The target was dynein axonemal light chain 1.

Target sequence: MKKLKILYMSNNLVKDWTEFVKLADLLCLEDLVFVGNPLEEKHFAENNWIEEATKRVPKLKKLDGTPVIKEDEEEEN

Starting minibinder sequence: GIRIRAYINLFKDDNNNPKANIIIIVEDDDDDDDRIEIDRTITVEGGGGDLLAEVLDHVEAEVERALDRLRRRRQ

In silico complex, binder last:
Amino acid sequence: MKKLKILYMSNNLVKDWTEFVKLADLLCLEDLVFVGNPLEEKHFAENNWIEEATKRVPKLKKLDGTPVIKEDEEEEN
Amino acid sequence: GIRIRAYINLFKDDNNNPKANIIIIVEDDDDDDDRIEIDRTITVEGGGGDLLAEVLDHVEAEVERALDRLRRRRQ
């Protein structure tokens, strides 16, 4: 099975969670670059972008270049 | 192994019509004719919150077509 694992969609027009949650349909998606979308910019300013995004697409292992930690382990030590 | 990357750029054309540019790169580490690059621009017809889902369906279809072509080139 060959599915998309890496998606670059930085600097797009996504502004609300109703569109973002569609990424969860990509069952193999692990690495997402989303920086520069209005949704990301709002939540980055609120200091919760990674947390809110990974709640909605829990399969992500990397978001905007940052490893996603789900088990209290950090991979970049 | 085969690596698949996709780039999505959502935008509006001069008439304010929603569009998506989709670039898909399928690479093989054998390095002979080592990649297939797809570059498409589509008109997105979805209302409200469906634009991304519609684009993602196109991305999956193009990925499948690219993989099939890569296999055929190796036969």

All structures and outcomes described here were predicted by computation, and none was measured in an experiment.

The first design combined I8Y in the binder's first strand, G49Q in a loop and E60W in the helix, and it ranked lower than the start, which remained the incumbent. Binder I8 had rested against target L7 while its backbone hydrogen-bonded to target Y8 and N12. The other two positions had contributed little contact. The new complex could not be modelled reliably, so crowding by the larger side chains was only a possible explanation.

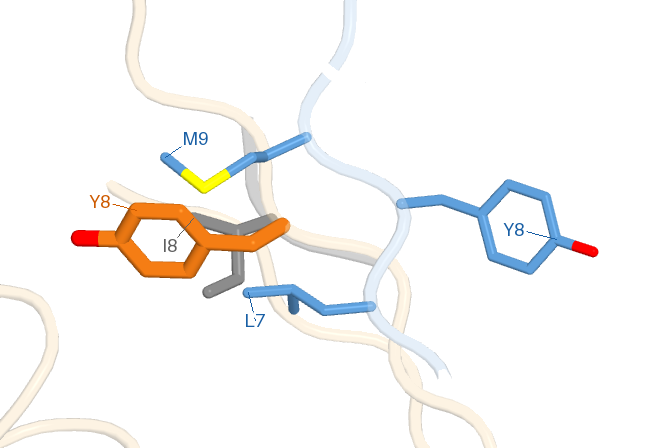
Binder substitution I8Y, with the old side chain in gray, the new one in orange and target L7, Y8 and M9 in blue. In every panel, a dashed line is a polar contact in that particular model; only those that persist from model to model count as bonds in the text.

With I4P, in the loop before the first strand, and N10L reversed in direction as L10N, within that strand, the design ranked far higher.

Binder I4 had lain against target K3 and L4, whereas P4 contacted target L4 and K5 and made backbone hydrogen bonds with K5 and I6. Binder N10 kept the leucine's contacts with target N12. Elsewhere, binder R3 gained contact with target K5 and a salt bridge to E30, and binder E60 reached target K2. Proline restricts the backbone and may have shaped the loop to extend the strand pairing, although its effect was not isolated. Both substitutions were carried forward.

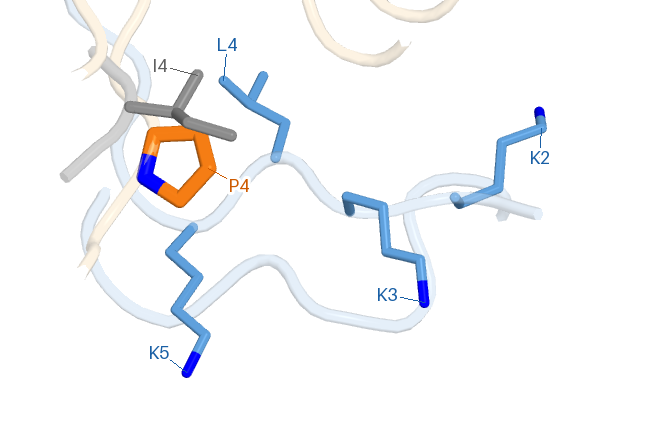
Binder substitution I4P beside target K2, K3, L4 and K5.

Combining I8V, the loop substitution D50L and E60D left the ranking about the same, and the incumbent stayed. The smaller binder V8 lost contact with target L7 but kept its backbone hydrogen bonds, while binder L50 only grazed target L13, V14 and E19. Binder E60 had touched target K2 and L26 and bonded to the K3 backbone; the shorter aspartate bonded to the backbone of target M1 and K2 instead. The salt bridge from binder R3 also disappeared, with no evident net cost.

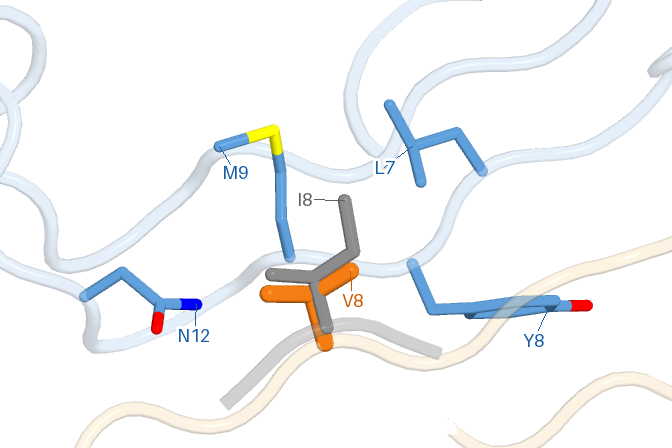
Binder substitution I8V with target L7, Y8, M9 and N12.

A design carrying A6Y and E60W ranked far lower and yielded no dependable model of the complex. Binder A6 had sat in the middle of the paired strand, hydrogen-bonded to the backbone of target I6 and Y8 and nestled against L4. A tyrosine ring may not have fitted there, and tryptophan could not have supplied the carboxylate with which binder E60 had engaged the target K3 backbone.

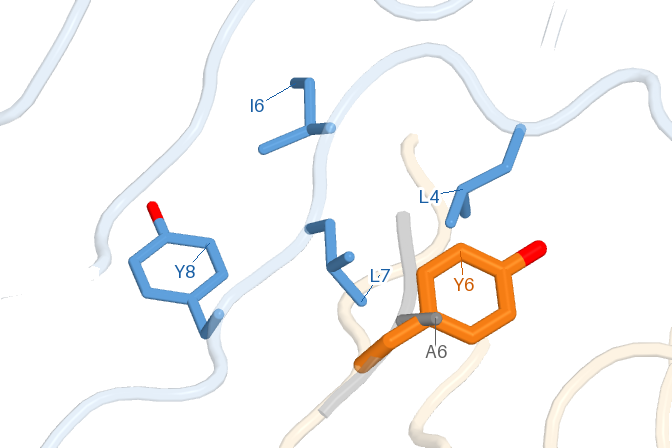
Binder substitution A6Y with target L4, I6, L7 and Y8.

Substituting R3W in the N-terminal loop and V59E in the helix gave a design that ranked far lower. Binder W3 still touched target K5 but lacked the arginine's contact with target I6 and its salt bridge to E30. Binder V59 had skimmed target L4, whereas E59 met target M1. Binder P4 also lost its backbone bond to target I6, and new contacts from binder N10 and I24 did not compensate. Placing a charge near the nonpolar target L4 may have contributed.

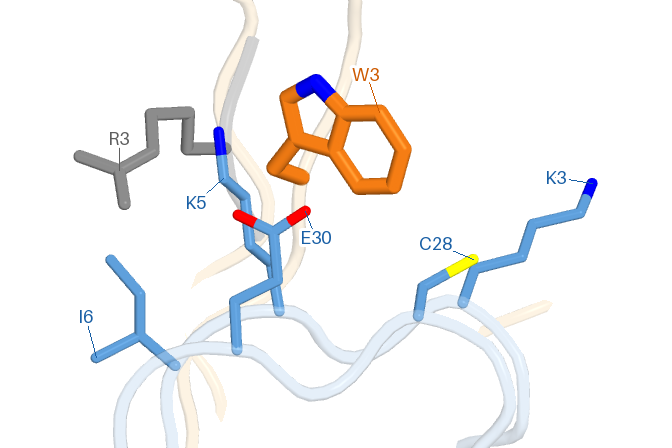
Binder substitution R3W among target K3, K5, I6, C28 and E30.

The pair R3I and N10L ranked level with the incumbent and was not adopted. Binder I3 retained contact with target I6 but gave up K5 and E30, and binder L10 engaged target N12 as the asparagine had. The salt bridge therefore appeared dispensable in this setting. Because this design restored the original leucine, it also suggested that the earlier gain owed more to binder P4 than to N10.

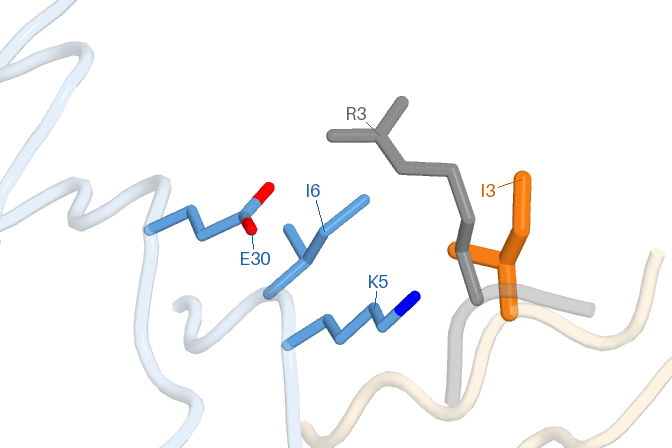
Binder substitution R3I near target K5, I6 and E30.

Three helix substitutions, D57T, E60Y and E64W, together ranked lower. Binder D57 and E64 had been at the fringe of the interface, and their replacements found no lasting contact. Binder Y60 lay against target M1 and K2, without the glutamate's contact with target L26 or its bond to the K3 backbone. Binder L56 lost target L26 as well. Removing three acidic side chains plausibly made the helix a poorer match for the target's lysine-rich N-terminal segment.

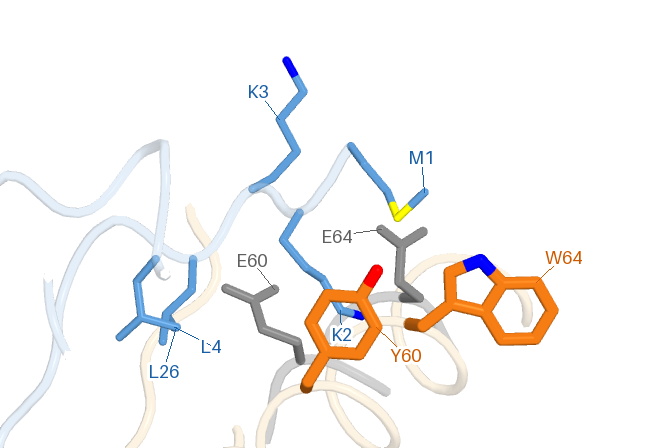
Binder substitutions E60Y and E64W with target M1, K2, K3, L4 and L26.

When I2W, A6D and N10T were introduced, the design ranked far lower. No trustworthy placement on the target emerged. In the incumbent, binder loop residue I2 had only brushed target K5, and binder N10 had met target N12. A6D was a likely source of trouble, since it would put a carboxylate where a methyl group had faced target L4, but the three effects could not be separated.

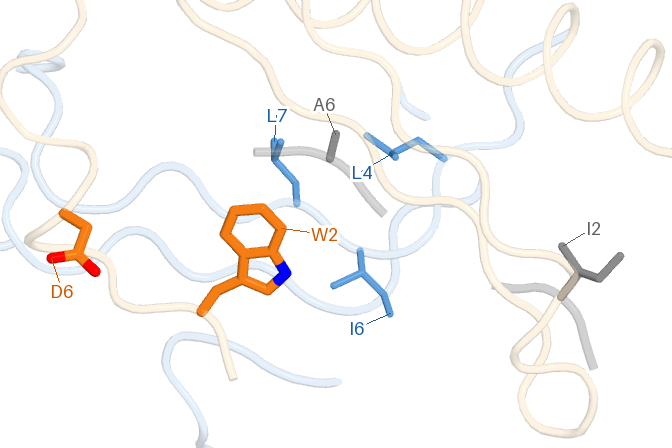
Binder substitutions A6D and I2W, with the variant laid onto the incumbent's pose, beside target L4, I6 and L7.

The strand substitutions A6V and N9L produced a far lower ranking. Binder V6 preserved the backbone bonds to target I6 and Y8 and touched target L7 in addition to L4, while binder position 9 remained marginal. Binder I8 and F11 gained contacts, but binder R3 lost target K5 and I6, and binder P4 lost its packing against K5. The branched valine may have shifted the strand, favoring one end at the expense of the other.

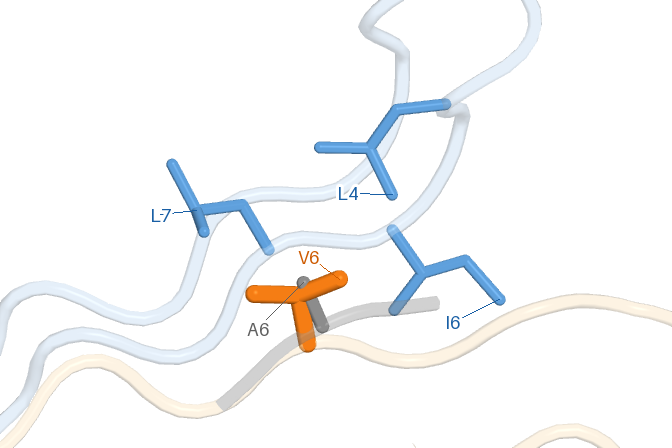
Binder substitution A6V facing target L4, I6 and L7.

A design with I8V, N10I and D50L ranked higher and became the incumbent. Binder V8 and I10 kept their backbone hydrogen bonds but gave up packing against target L7 and N12, respectively. Binder L50 settled against target E19, which the aspartate had scarcely reached, and may have relieved repulsion between the two acids. However, I8V and D50L had brought no gain alongside E60D, so the advantage seemed to depend on binder I10, on keeping E60, or on both.

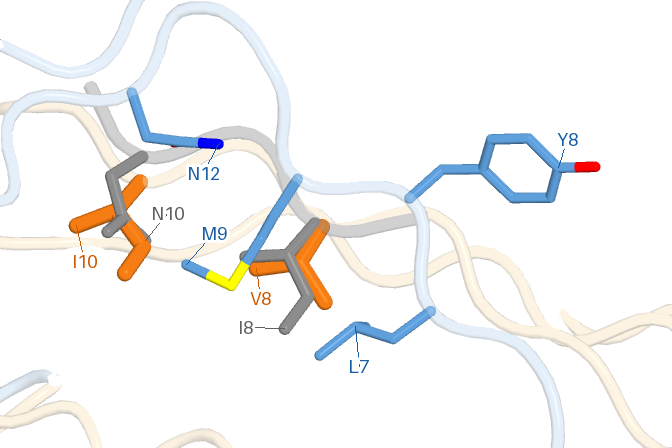
Binder substitutions I8V and N10I alongside target L7, Y8, M9 and N12.

L52F and L56M, both early in the helix, ranked lower as a pair. Binder F52 kept the leucine's contacts with target M9, E19 and L23 and added V14, but lost a backbone hydrogen bond to E19. Binder L56 had covered target K22, L23 and L26, whereas M56 touched target L7 instead. Binder E60 also lost its bond to the target K3 backbone. The two leucines apparently suited this largely nonpolar surface better than a bulky ring paired with a flexible chain.

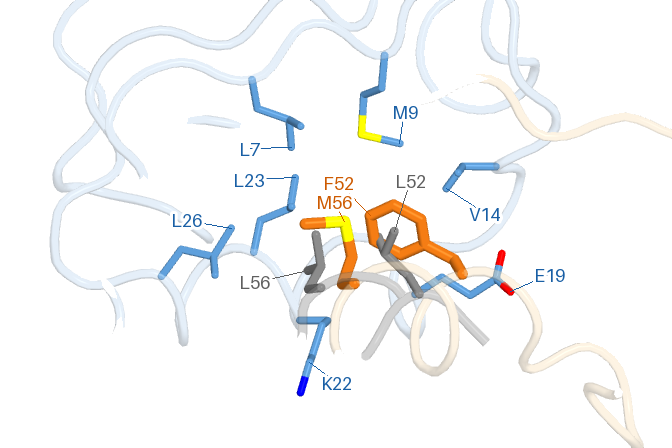
Binder substitutions L52F and L56M with target L7, M9, V14, E19, K22, L23 and L26.

Two loop substitutions, G1S and L51S, moved the design higher in the ranking, and both were kept. Binder position 1 had no persistent target contact before or after, and position 51 stayed at the edge of target E19. Elsewhere, binder V8 gained target L7 and binder V59 gained target L4, while binder P4 lost L4. A small resettling of the interface was possible, but the contacts of the serines themselves did not explain the gain.

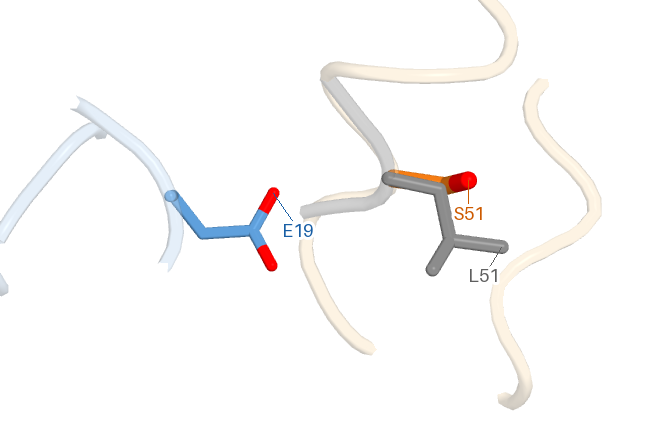
Binder substitution L51S near target E19.

The combination of R3T, V8L and E60R ranked far lower than the new incumbent. Binder T3 retained target K5 and I6 but could not form the salt bridge. Binder L8 kept its backbone bonds while contacting target M9 in place of L7. Binder R60 touched only target M1, forfeiting the glutamate's contacts with target K2 and L26 and its bonds to the K3 and L4 backbone. Charge reversal beside those lysines was a plausible contributor.

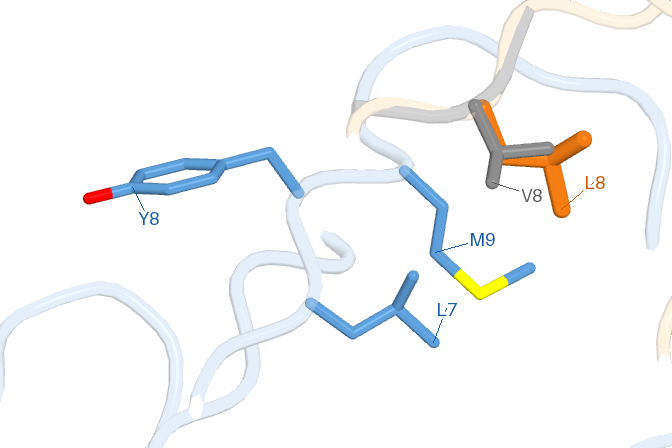
Binder substitution V8L with target L7, Y8 and M9.

With the adjacent strand substitutions R5A and A6R, the design ranked far lower, and its position on the target was uncertain. Binder R5 had lain along target I6, a contact that alanine would probably diminish. Arginine at binder position 6 would bring a long, charged chain to the site beside target L4, consistent with the apparent preference there for a very small residue.

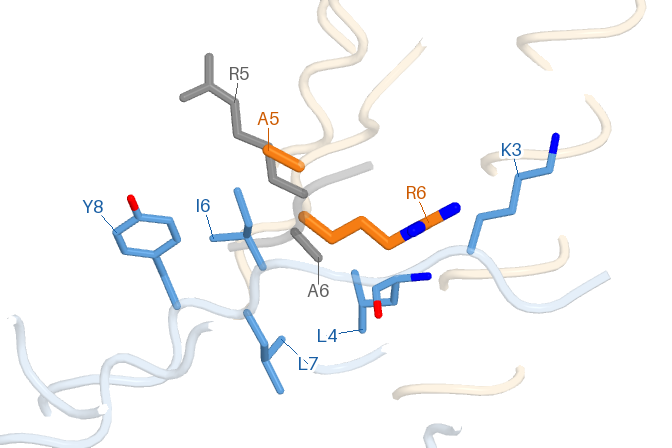
Binder substitutions A6R and R5A with target K3, L4, I6, L7 and Y8.

R5K, L50M and E60A together ranked far lower. Binder K5 preserved the contact with target I6, but binder M50 only skirted target V14, against which the leucine had rested. Binder A60 lost the hydrogen bonds to the target K3 and L4 backbone and hardly reached K2. The contacts of binder V8 with target L7 and binder V59 with target L4 also vanished, suggesting that the glutamate may have helped to seat the binder.

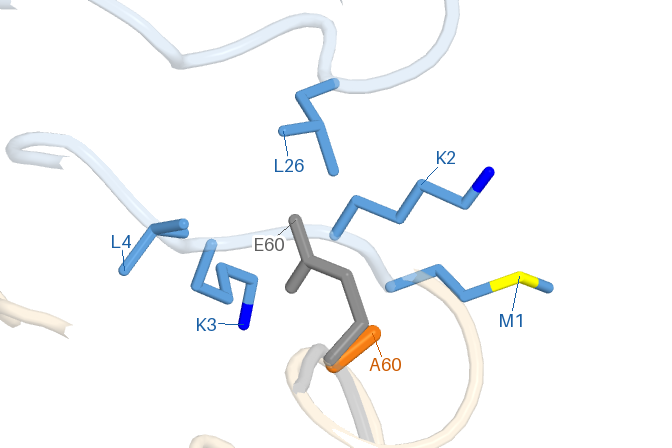
Binder substitution E60A beside target M1, K2, K3, L4 and L26.

The design bearing E60D and V63T in the helix ranked lower. Binder D60 retained the charge but made only glancing contact with target M1, K2 and K3. Binder V63 had packed against target K3 and L4, and the similarly sized but polar threonine scarcely touched them. Reach at position 60 and nonpolar character at position 63 could both have mattered.

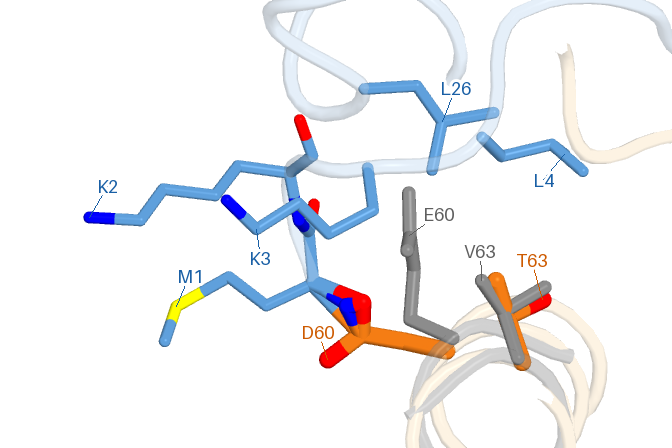
Binder substitutions E60D and V63T with target M1, K2, K3, L4 and L26.

A lower ranking followed Y7R in the strand combined with A53S and E60D in the helix. Binder R7 still lay against target Y8, and binder S53 hydrogen-bonded to target K22 where alanine had simply packed. Binder D60 bonded to the backbone of target K2 rather than K3 and L4. Binder V8, L50 and V59 lost their nonpolar contacts, which the new polar ones apparently did not offset.

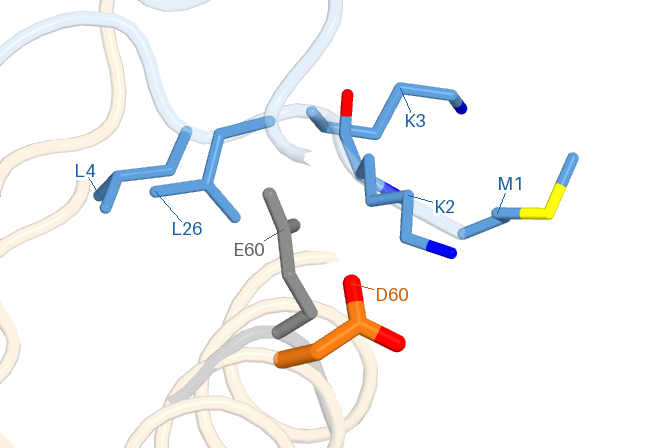
Binder substitution E60D near target M1, K2, K3, L4 and L26.

Introducing V8K, V59I and E64K gave a design that ranked far lower and adopted a different pose. Binder K8 had no stable target contact, losing both the valine's packing against target L7 and its backbone bonds to Y8 and N12. Binder I59 touched target L4 and L7, while binder K64 made no consistent contact. The cost of burying a lysine charge at the strand pairing may have driven the rearrangement.

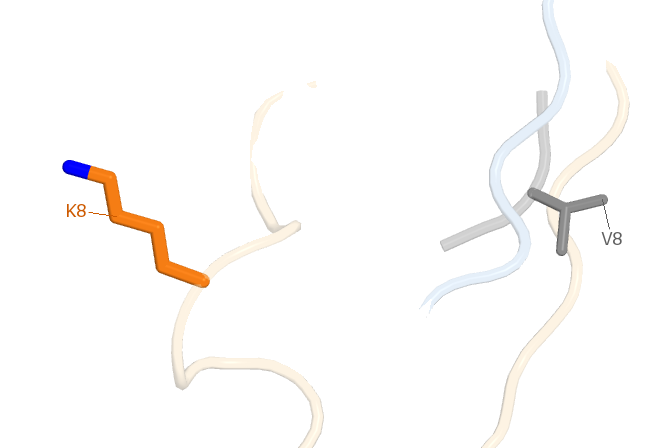
Binder substitution V8K, with the old binder laid onto the new pose and no target residue close enough to be drawn.

The best design overall was the one that introduced G1S and L51S. It differed from the start by G1S, I4P, I8V, L10I, D50L and L51S, ranked far higher than the start and had a confidently predicted interface.

Final sequence: SIRPRAYVNIFKDDNNNPKANIIIIVEDDDDDDDRIEIDRTITVEGGGGLSLAEVLDHVEAEVERALDRLRRRRQ

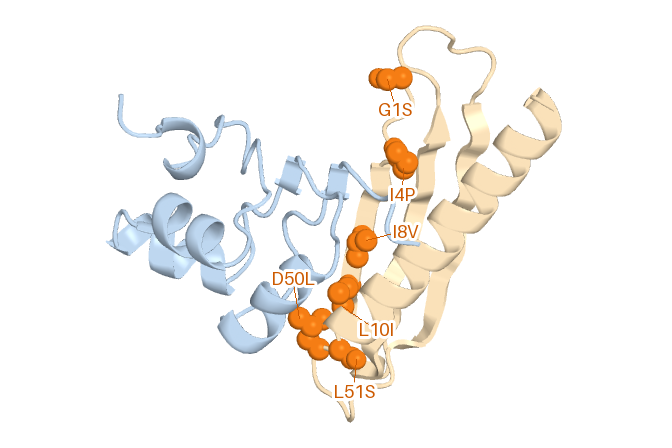
The whole final complex, with the target in pale blue, the binder in pale orange and the side chains that differ from the start as orange spheres.

The predictions favored a binder strand paired through its backbone with target K5, I6 and Y8 and also bonded to N12. On the binder, this meant proline at position 4, alanine at position 6 facing target L4, and valine or isoleucine at position 8 beside target L7. Binder position 10 accepted several side chains, and the salt bridge from binder R3 to target E30 appeared optional.

They also favored a helix presenting aliphatic side chains: binder L52 and L56 against target M9, L23 and L26, binder A53 against target K22, and binder V59 and V63 against target L4, with binder loop residue L50 reaching target V14. Glutamate was preferred at binder position 60, where it bonded to the target K3 and L4 backbone; designs with aspartate at best held level. Although substitutions were never tested singly, the rankings argued against anything larger than alanine at binder position 6, against tyrosine, leucine or lysine at position 8, against polar residues at positions 59 and 63, and against losing the acid at position 60.